# Mutating a minibinder against a cyanobacterial DUF1016 protein

The target is a DUF1016 domain-containing protein from Cyanophyceae, possibly just one domain of it.

Target sequence: MSKLEPRPSSTLFQEIRDLIDQARQRTAIAVNAELTLLYWQVGQRIHTQILQGDRATYGRQIINTLSAQLTEVYGKGWSKRQLHQCVQFAIAFPELQIVHN

Starting minibinder: ELTEEQKEKLKLVYKYARDYLSFLSEYDDLKENGGSDEEIREVKRKLEEVEEDLKKAIKDFLQ

Backbone model:
């Protein structure tokens, strides 16, 4: 019985492409989860620090100082705006404390 | 210890949380860079929608 001439690159390529895509997706999901956890934890810690202060400007001073310190050590990615966003995230979703343990 | 079902639900929680952060950043960008009222309104709508989705995903995970 003659066999249809399959396009080997079509079947083989498709199977290997699926393997590569699945591995890339799992990696991206894991990285996104770790970054999300990090951002939430950073926001939570800053928020806790702000609550310990008595003055209206205390929170702004904390974020300004921390942004400068983190930028010096880690470079771009720790602007005042990004730290404020982390705080907003933690305040908006305190339920994530249970998810993170 | 998480079951496989709980791991799937947790992945959804983190997906929506990441979407929230992305929309929040976009919203702040538009506000700072003078985005049109329509652009700001649309991103705010998306932000509100993902907040609801995230709350539901967290609730589902905790069940």
């Amino acid at each position: 019985m003659s066999k249809l001439e399959p396009r080997p690159s079509s079947t083989l390529f498709q199977e290997i492409r699926d393997l590569i895509d699945q591995a890339r997706q799992r990696t991206a999901i894991a990285v996104n989860a770790e970054l999300t956890l990090l951002y939430w934890q950073v926001g939570q810690r800053i928020h806790t620090q702000i609550l310990q202060g008595d003055r209206a400007t205390y929170g702004r001073q904390i974020i300004n100082t921390l942004s400068a310190q983190l930028t010096e050590v880690y470079g771009k990615g720790w602007s005042k705006r990004q730290l404020h966003q982390c705080v907003q995230f933690a305040i908006a979703f305190p339920e994530l404390q249970i998810v993170h343990n | 210890e998480l079951t496989e079902e709980q791991k799937e639900k947790l992945k959804l929680v983190y997906k929506y949380a990441r979407d929230y952060l992305s929309f929040l950043s976009e919203y702040d960008d538009l506000k700072e860079n003078g985005g049109s009222d329509e652009e700001i309104r649309e991103v705010k709508r998306k932000l509100e929608e993902v907040e609801e989705d995230l709350k539901k995903a967290i609730k589902d995970f905790l069940q």

Every structure and outcome here is computed by a prediction model rather than measured, and real binding may differ.

## The middle of the binder's first helix

The first step is Leu21Tyr, in the binder's first helix, where the leucine rests against the target's Tyr39 and Phe89. The model suggests that this mutation leaves affinity lower than before. The variant has no reliably placed complex, so there are no new contacts to read. My guess is that the space beside those aromatic rings suits a compact aliphatic group better than a long, rigid phenol. The starting design remains the running best.

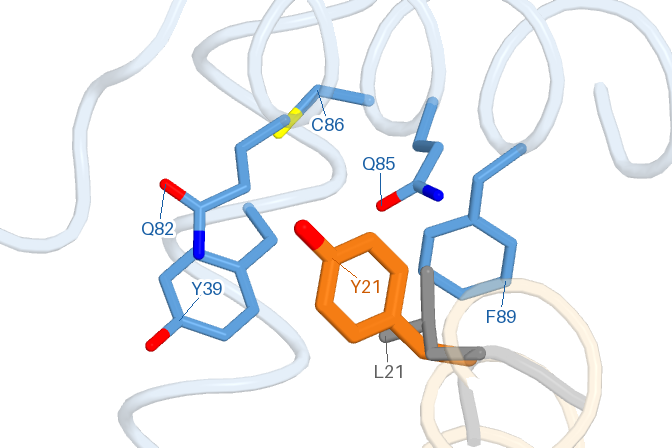
Leu21Tyr near the target's Tyr39, Gln85 and Phe89, with the old side chain in gray, the new one in orange and target residues in blue. These views use one predicted model apiece and draw its polar contacts as dashes; the text goes by what most predictions agree on, which may be fewer bonds.

Next comes Val13Leu/Tyr14Lys, on the same helix. Val13 only grazes the target's Leu96, while Tyr14 lies against its Ala33, Thr36 and His100, hydrogen bonding to the histidine. In the prediction, the pair appears detrimental to binding, and it is dropped. The model cannot settle on a docking arrangement. A charged lysine may be a poor cover for the partly nonpolar surface under the tyrosine, but I can't separate its effect from the leucine's.

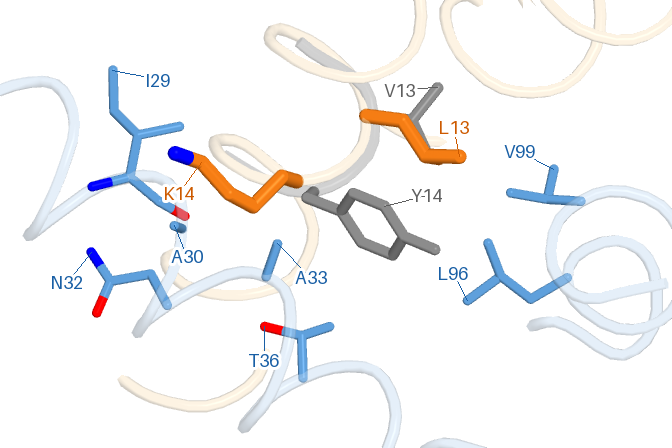
Val13Leu/Tyr14Lys overlaid on the earlier design's pose, with the target's Ala33, Thr36 and Leu96.

Arg18Gln, one turn along, replaces an arginine that makes only glancing contact with the target's Asn32, Thr36 and Tyr39. If I had to sum up its predicted effect in a word, it'd be better. The glutamine is just as lightly engaged, brushing Asn32, Ala33 and Thr36, so the contacts don't really explain the gain. Perhaps a shorter, neutral side chain is easier to accommodate than a charge with no acidic partner on the target. Gln18 joins the running best.

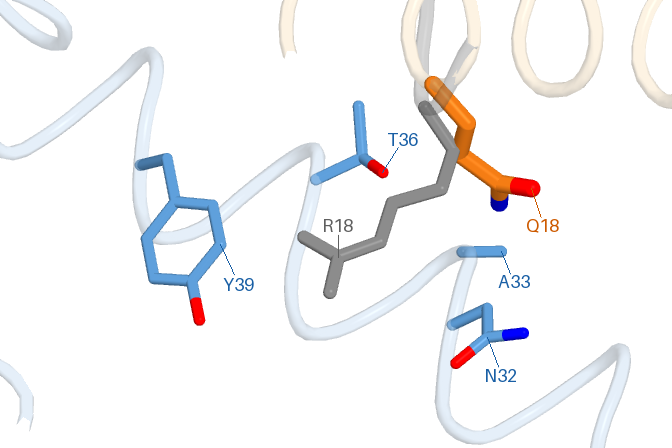
Arg18Gln beside the target's Asn32, Ala33, Thr36 and Tyr39.

## Around the target's Phe89 and Phe93

Lys55Ile takes us to the binder's second helix, where the lysine lies against Phe93, a loop residue of the target. The model suggests that affinity ends up far lower than before, and Lys55 stays. No trustworthy complex emerges. Lysine is more than its charge: its flexible methylene chain can drape over a ring while the amino group stays in water. Isoleucine, though more hydrophobic, is short and branched near the backbone, and probably cannot do the same.

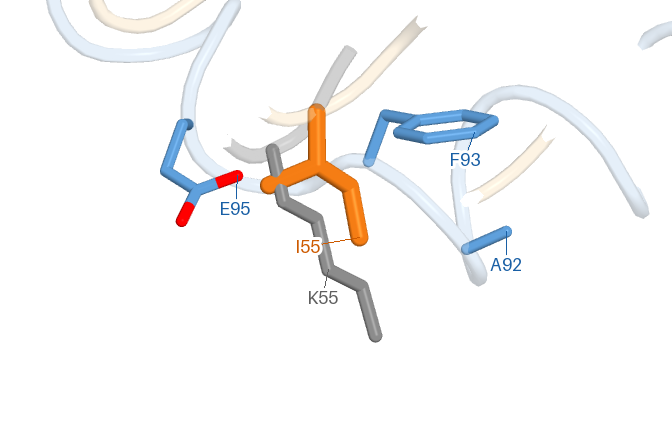
Lys55Ile with the target's Ala92, Phe93 and Glu95.

Back on the first helix, Tyr20Asn changes a residue that touches both Phe89 and Phe93 of the target. The mutation appears severely detrimental to predicted binding and is not kept. The binder's position on the target becomes uncertain. A small polar amide has neither the reach nor the flat face of tyrosine, so it likely leaves the phenylalanines poorly covered.

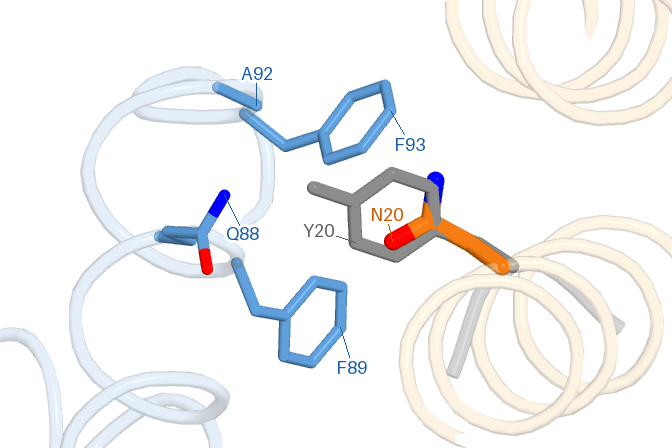
Tyr20Asn superimposed on the earlier design's pose, with the target's Gln88, Phe89, Ala92 and Phe93.

Leu54Ile swaps one isomer for another at a second-helix position that also contacts the target's Phe93. In a word, the prediction is worse, and by a wide margin. The model again finds no convincing way to dock the binder. Size and hydrophobicity hardly change, which points to shape: moving the branch next to the backbone may spoil the fit against the ring or between the binder's own helices. The running best keeps its leucine.

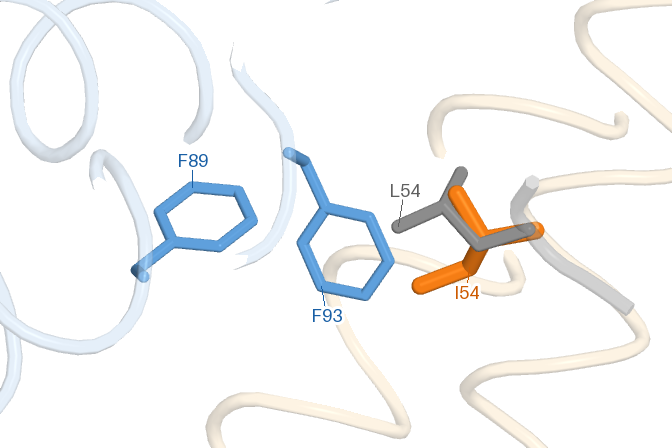
Leu54Ile next to the target's Phe89 and Phe93.

Leu24Asp alters a first-helix leucine that sits against the target's Gln85 and Gln88. The model suggests that this leaves affinity much lower than before, so it is discarded. There is no dependable structure to inspect. Glutamines may look like partners for a polar residue, but they have nonpolar stems that a leucine can lean on. Aspartate would give up that contact, put a charge in a partly shielded place and favor the helix less.

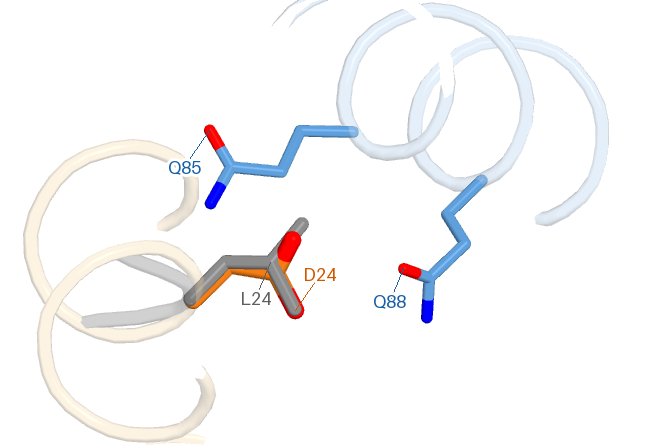
Leu24Asp placed on the earlier design's pose, beside the target's Gln85 and Gln88.

Val13Ile/Leu54Trp changes both helices at once, enlarging the valine that skims the target's Leu96 and the leucine that meets its Phe93. The combination appears strongly detrimental to modelled binding and is set aside. The complex is too uncertain to interpret. An oversized indole at position 54 would fit the idea that this site is particular about shape, although Ile13 could share the blame.

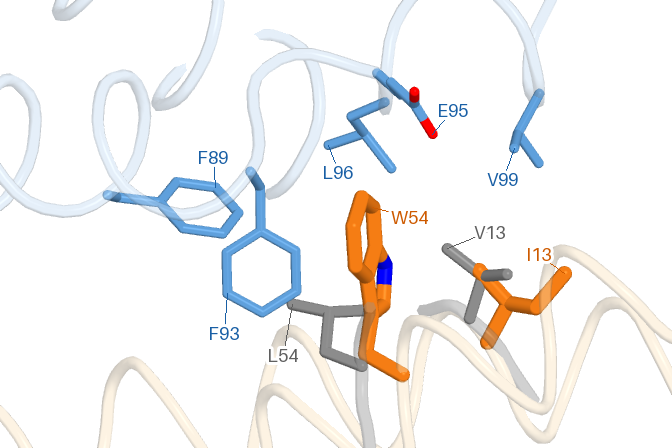
Val13Ile/Leu54Trp among the target's Phe89, Phe93, Leu96 and Val99.

## Along the target's Arg81, Gln85 and Gln88

Leu24His returns to the binder leucine that leans on the target's Gln85 and Gln88. My one-word summary of the prediction would be worse. The histidine does form a hydrogen bond to Gln88, but the leucine's close packing against the glutamines is gone. Taken with the aspartate, this suggests that nonpolar contact is worth more here than a polar interaction that water could supply equally well. Leu24 stays.

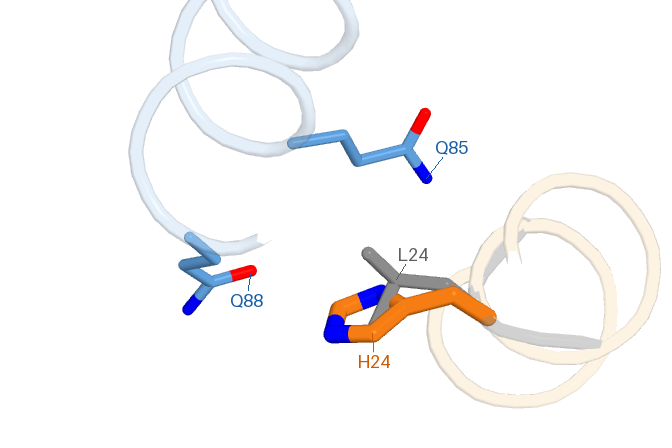
Leu24His with the target's Gln85 and Gln88.

Asp29Phe, near the end of the first helix, replaces an aspartate that forms a salt bridge with the target's Arg81. The model suggests that it lowers affinity, and the running best is unchanged. The phenylalanine makes only slight contact with the arginine, and the binder's neighboring Asp28 also loses its packing against it. Aromatic rings can pair well with arginine, but this one seems badly placed to make up for the lost charge attraction.

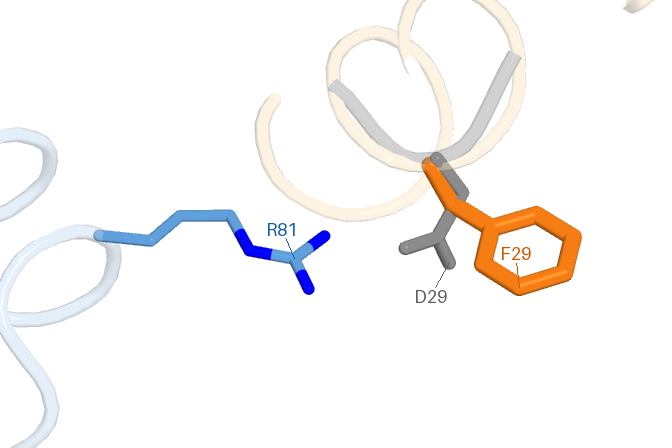
Asp29Phe beside the target's Arg81.

Ser25Asn lengthens a small first-helix side chain that only just reaches the target's Arg81 and Gln85. This mutation appears beneficial to predicted binding and is carried forward with Gln18. The asparagine hydrogen bonds to both of those target residues. Its amide can donate and accept, and the extra length probably brings it within range of partners that serine could not properly engage. Unlike histidine at position 24, it gives up little packing in exchange.

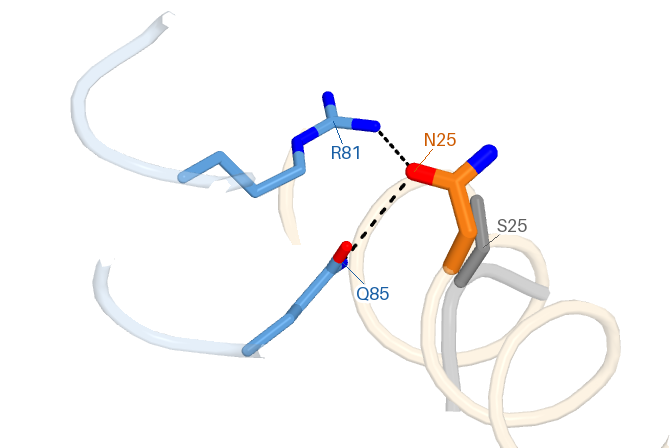
Ser25Asn with the target's Arg81 and Gln85.

Tyr20Gln/Asp28Glu alters two first-helix residues: the tyrosine on the target's Phe89 and Phe93, and the aspartate that lies against its Arg81 and hydrogen bonds to its Gln85. Summed up briefly, the predicted result is far worse, and neither mutation is kept. The model loses any clear placement of the binder. After Tyr20Asn, I suspect the missing ring, but the longer acid at position 28 is never tested alone and may contribute.

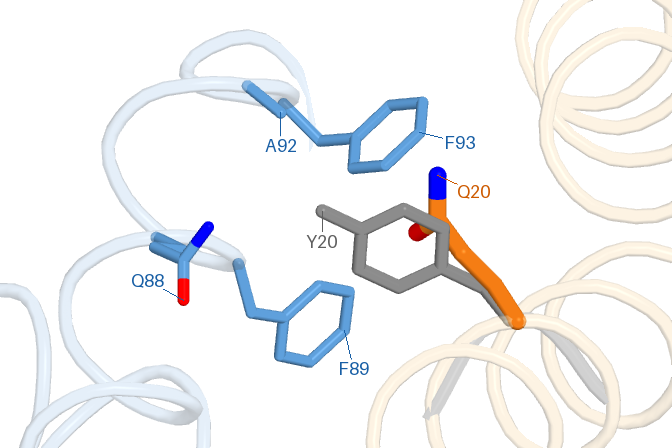
Tyr20Gln aligned onto the earlier design's pose, with the target's Gln88, Phe89, Ala92 and Phe93.

Glu32Leu removes another first-helix acid that forms a salt bridge with the target's Arg81. The model suggests that affinity is lower than before, so Glu32 is retained. The leucine scarcely meets the arginine. New hydrogen bonds do appear elsewhere, from the binder's Gln18 to the backbone of the target's Asn32, and a backbone-mediated one between the binder's Asn25 and Arg81. They apparently don't compensate, and as at position 29, the arginine seems to prefer an acid to a hydrophobic neighbor.

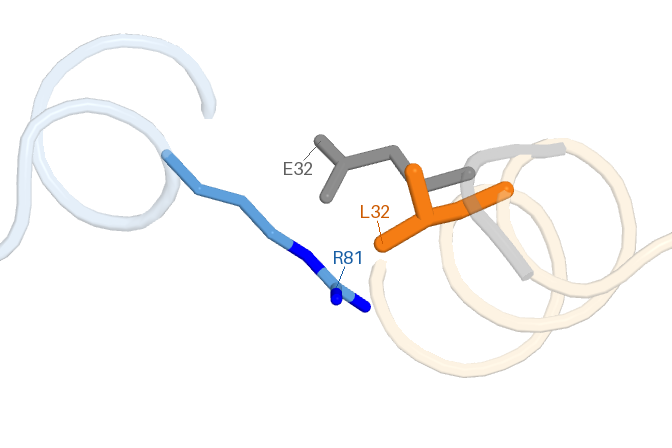
Glu32Leu near the target's Arg81.

Asn25Gln adds a methylene to the binder asparagine that hydrogen bonds to the target's Arg81 and Gln85. It appears highly detrimental to binding in the model, and Asn25 stays. The glutamine is left with a backbone-mediated hydrogen bond to Arg81, the bond to Gln85 disappears, and the binder's Asp28 no longer packs against the arginine. The amide is the same, so I read this as a matter of length: serine falls short, asparagine fits, and glutamine overshoots and disturbs its neighbors.

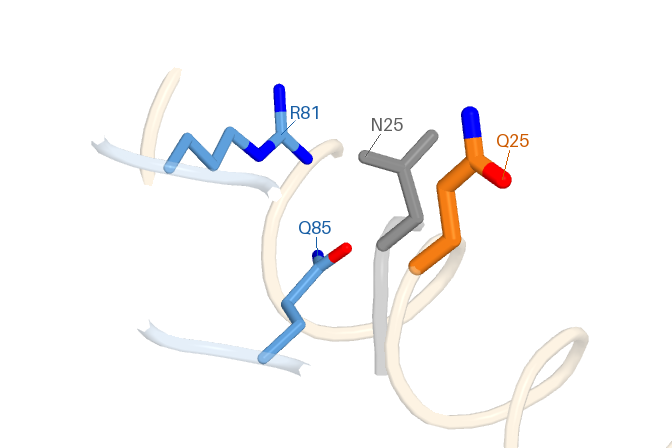
Asn25Gln with the target's Arg81 and Gln85.

## Near the target's Ala33 and Ile98

Leu62Gln sits at the tail of the binder's second helix, where the leucine touches the target's Ile98. If I had to give the prediction one word, it'd be neutral. The glutamine keeps the contact with Ile98, and the binder's Leu10 picks up one with the target's Val99. This position is probably exposed enough for a polar tip to stay in water while the stem does the packing. With no clear gain, the running best keeps Leu62.

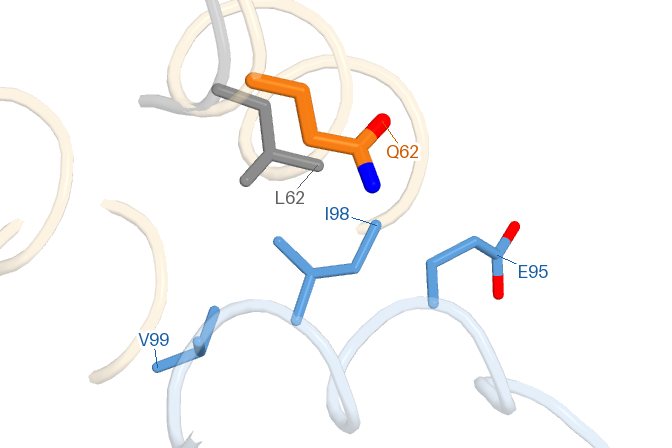
Leu62Gln beside the target's Glu95, Ile98 and Val99.

Tyr14Ile revisits the first-helix tyrosine, which in the running best lies against the target's Ala33 and Thr36. The model suggests that this mutation leaves affinity higher than before, and it joins Gln18 and Asn25. The isoleucine keeps Ala33 and reaches Leu37 in place of Thr36, while the binder's Gln18 loses contact with the target's Asn32. A compact aliphatic group seems a better match for this alanine and leucine surface. That would also fit the poor showing of lysine here, though it came with a second mutation.

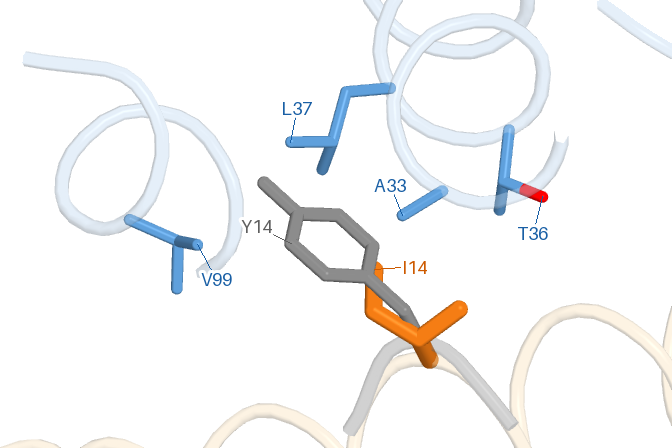
Tyr14Ile with the target's Ala33, Thr36, Leu37 and Val99.

Glu8Ala, early in the first helix, changes a residue with no consistent contact with the target. It appears inconsequential for predicted binding. The alanine makes no lasting contact either, and since both residues are comfortable in a helix, there is little reason to expect a difference. The mutation is not carried forward.

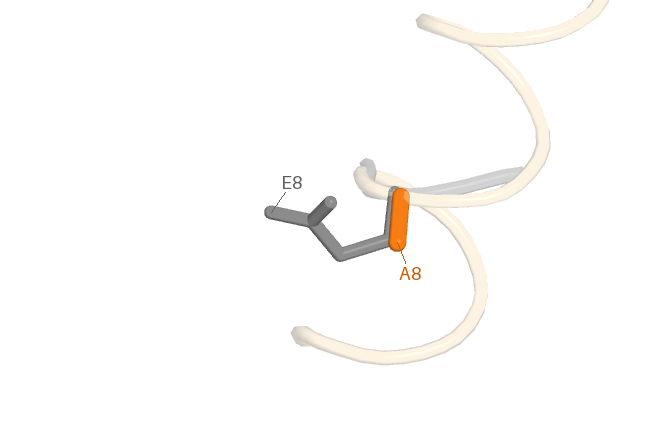
Glu8Ala on the binder, with no target residue close enough to be drawn.

## The surface beside the target's Phe93

Ile58Val trims a methyl group from a second-helix residue that contacts the target's Phe93, Glu95 and Leu96. In a couple of words, the computed outcome is much worse. Valine still touches Glu95 and Leu96 but no longer reaches Phe93. Losing that contact likely opens a gap in the hydrophobic packing around the ring, where positions 54 and 55 have also proved sensitive. Ile58 stays.

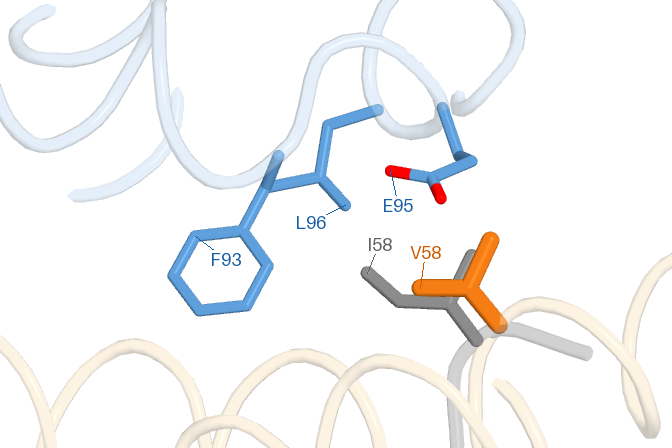
Ile58Val against the target's Phe93, Glu95 and Leu96.

Tyr20Trp/Glu48Asp enlarges the binder's aromatic residue on the target's Phe89 and Phe93, and shortens a second-helix acid that has no persistent target contact. The model suggests that the pair raises affinity, and both mutations enter the running best. The tryptophan keeps the phenylalanines and extends to the target's Gln88 and Ala92, while Asp48 remains out of contact. The broader ring is the likelier cause, and would agree with the losses seen with amides at position 20, but no variant separates the two mutations.

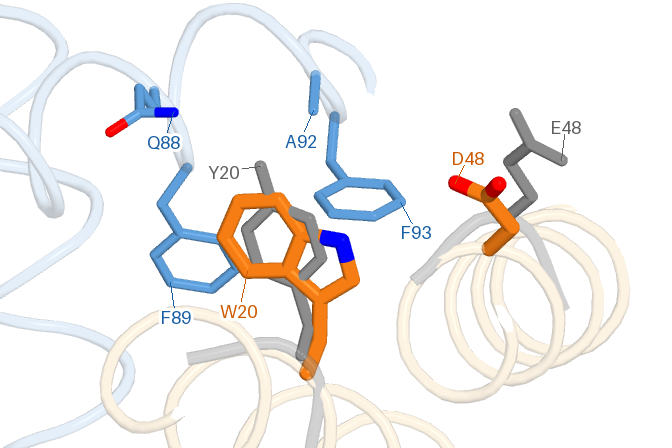
Tyr20Trp/Glu48Asp, with the target's Gln88, Phe89, Ala92 and Phe93.

## What this target wants from a binder

The best design overall carries Tyr14Ile/Arg18Gln/Tyr20Trp/Ser25Asn/Glu48Asp. It is predicted to bind far better than the starting design, and its interface is modelled with confidence.

Final minibinder: ELTEEQKEKLKLVIKYAQDWLSFLNEYDDLKENGGSDEEIREVKRKLDEVEEDLKKAIKDFLQ

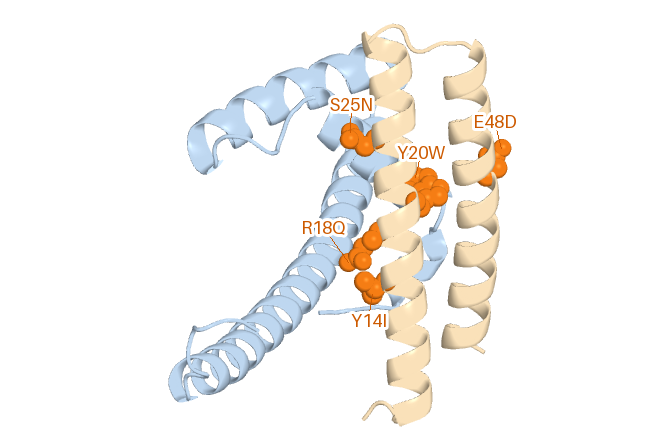
The whole final complex, with the target in pale blue, the binder in pale orange and the side chains that differ from the start as orange spheres.

The predictions favor a closely fitted, largely nonpolar cover for the target's Phe89 and Phe93. On the binder, that means a large aromatic at position 20, with tryptophan in the best design, leucines at 21 and 54, isoleucine at 58 and a long, flexible lysine at 55. Ala17 and Glu51 complete the contact but go untested. To either side, the model prefers isoleucine at 14 against the target's Ala33 and Leu37, a neutral glutamine over arginine at 18, and leucine at 24 against the target's Gln85 and Gln88.

Around the target's Arg81 and Gln85, the predictions favor polar groups of the proper charge and length. The binder's Asp29 and Glu32 supply salt bridges to the arginine, while Asp28 and Asn25 hydrogen bond to Gln85 in the final model. Binder positions 8 and 62 tolerate the substitutions tried.

The changes to avoid, on these predictions, are polar replacements at binder positions 20 and 24, hydrophobic replacements for the acids facing Arg81, and extra bulk at 21. Even conservative swaps need care, since Leu54Ile, Ile58Val and Asn25Gln each preserve the side chain's chemistry and each brings a large predicted loss.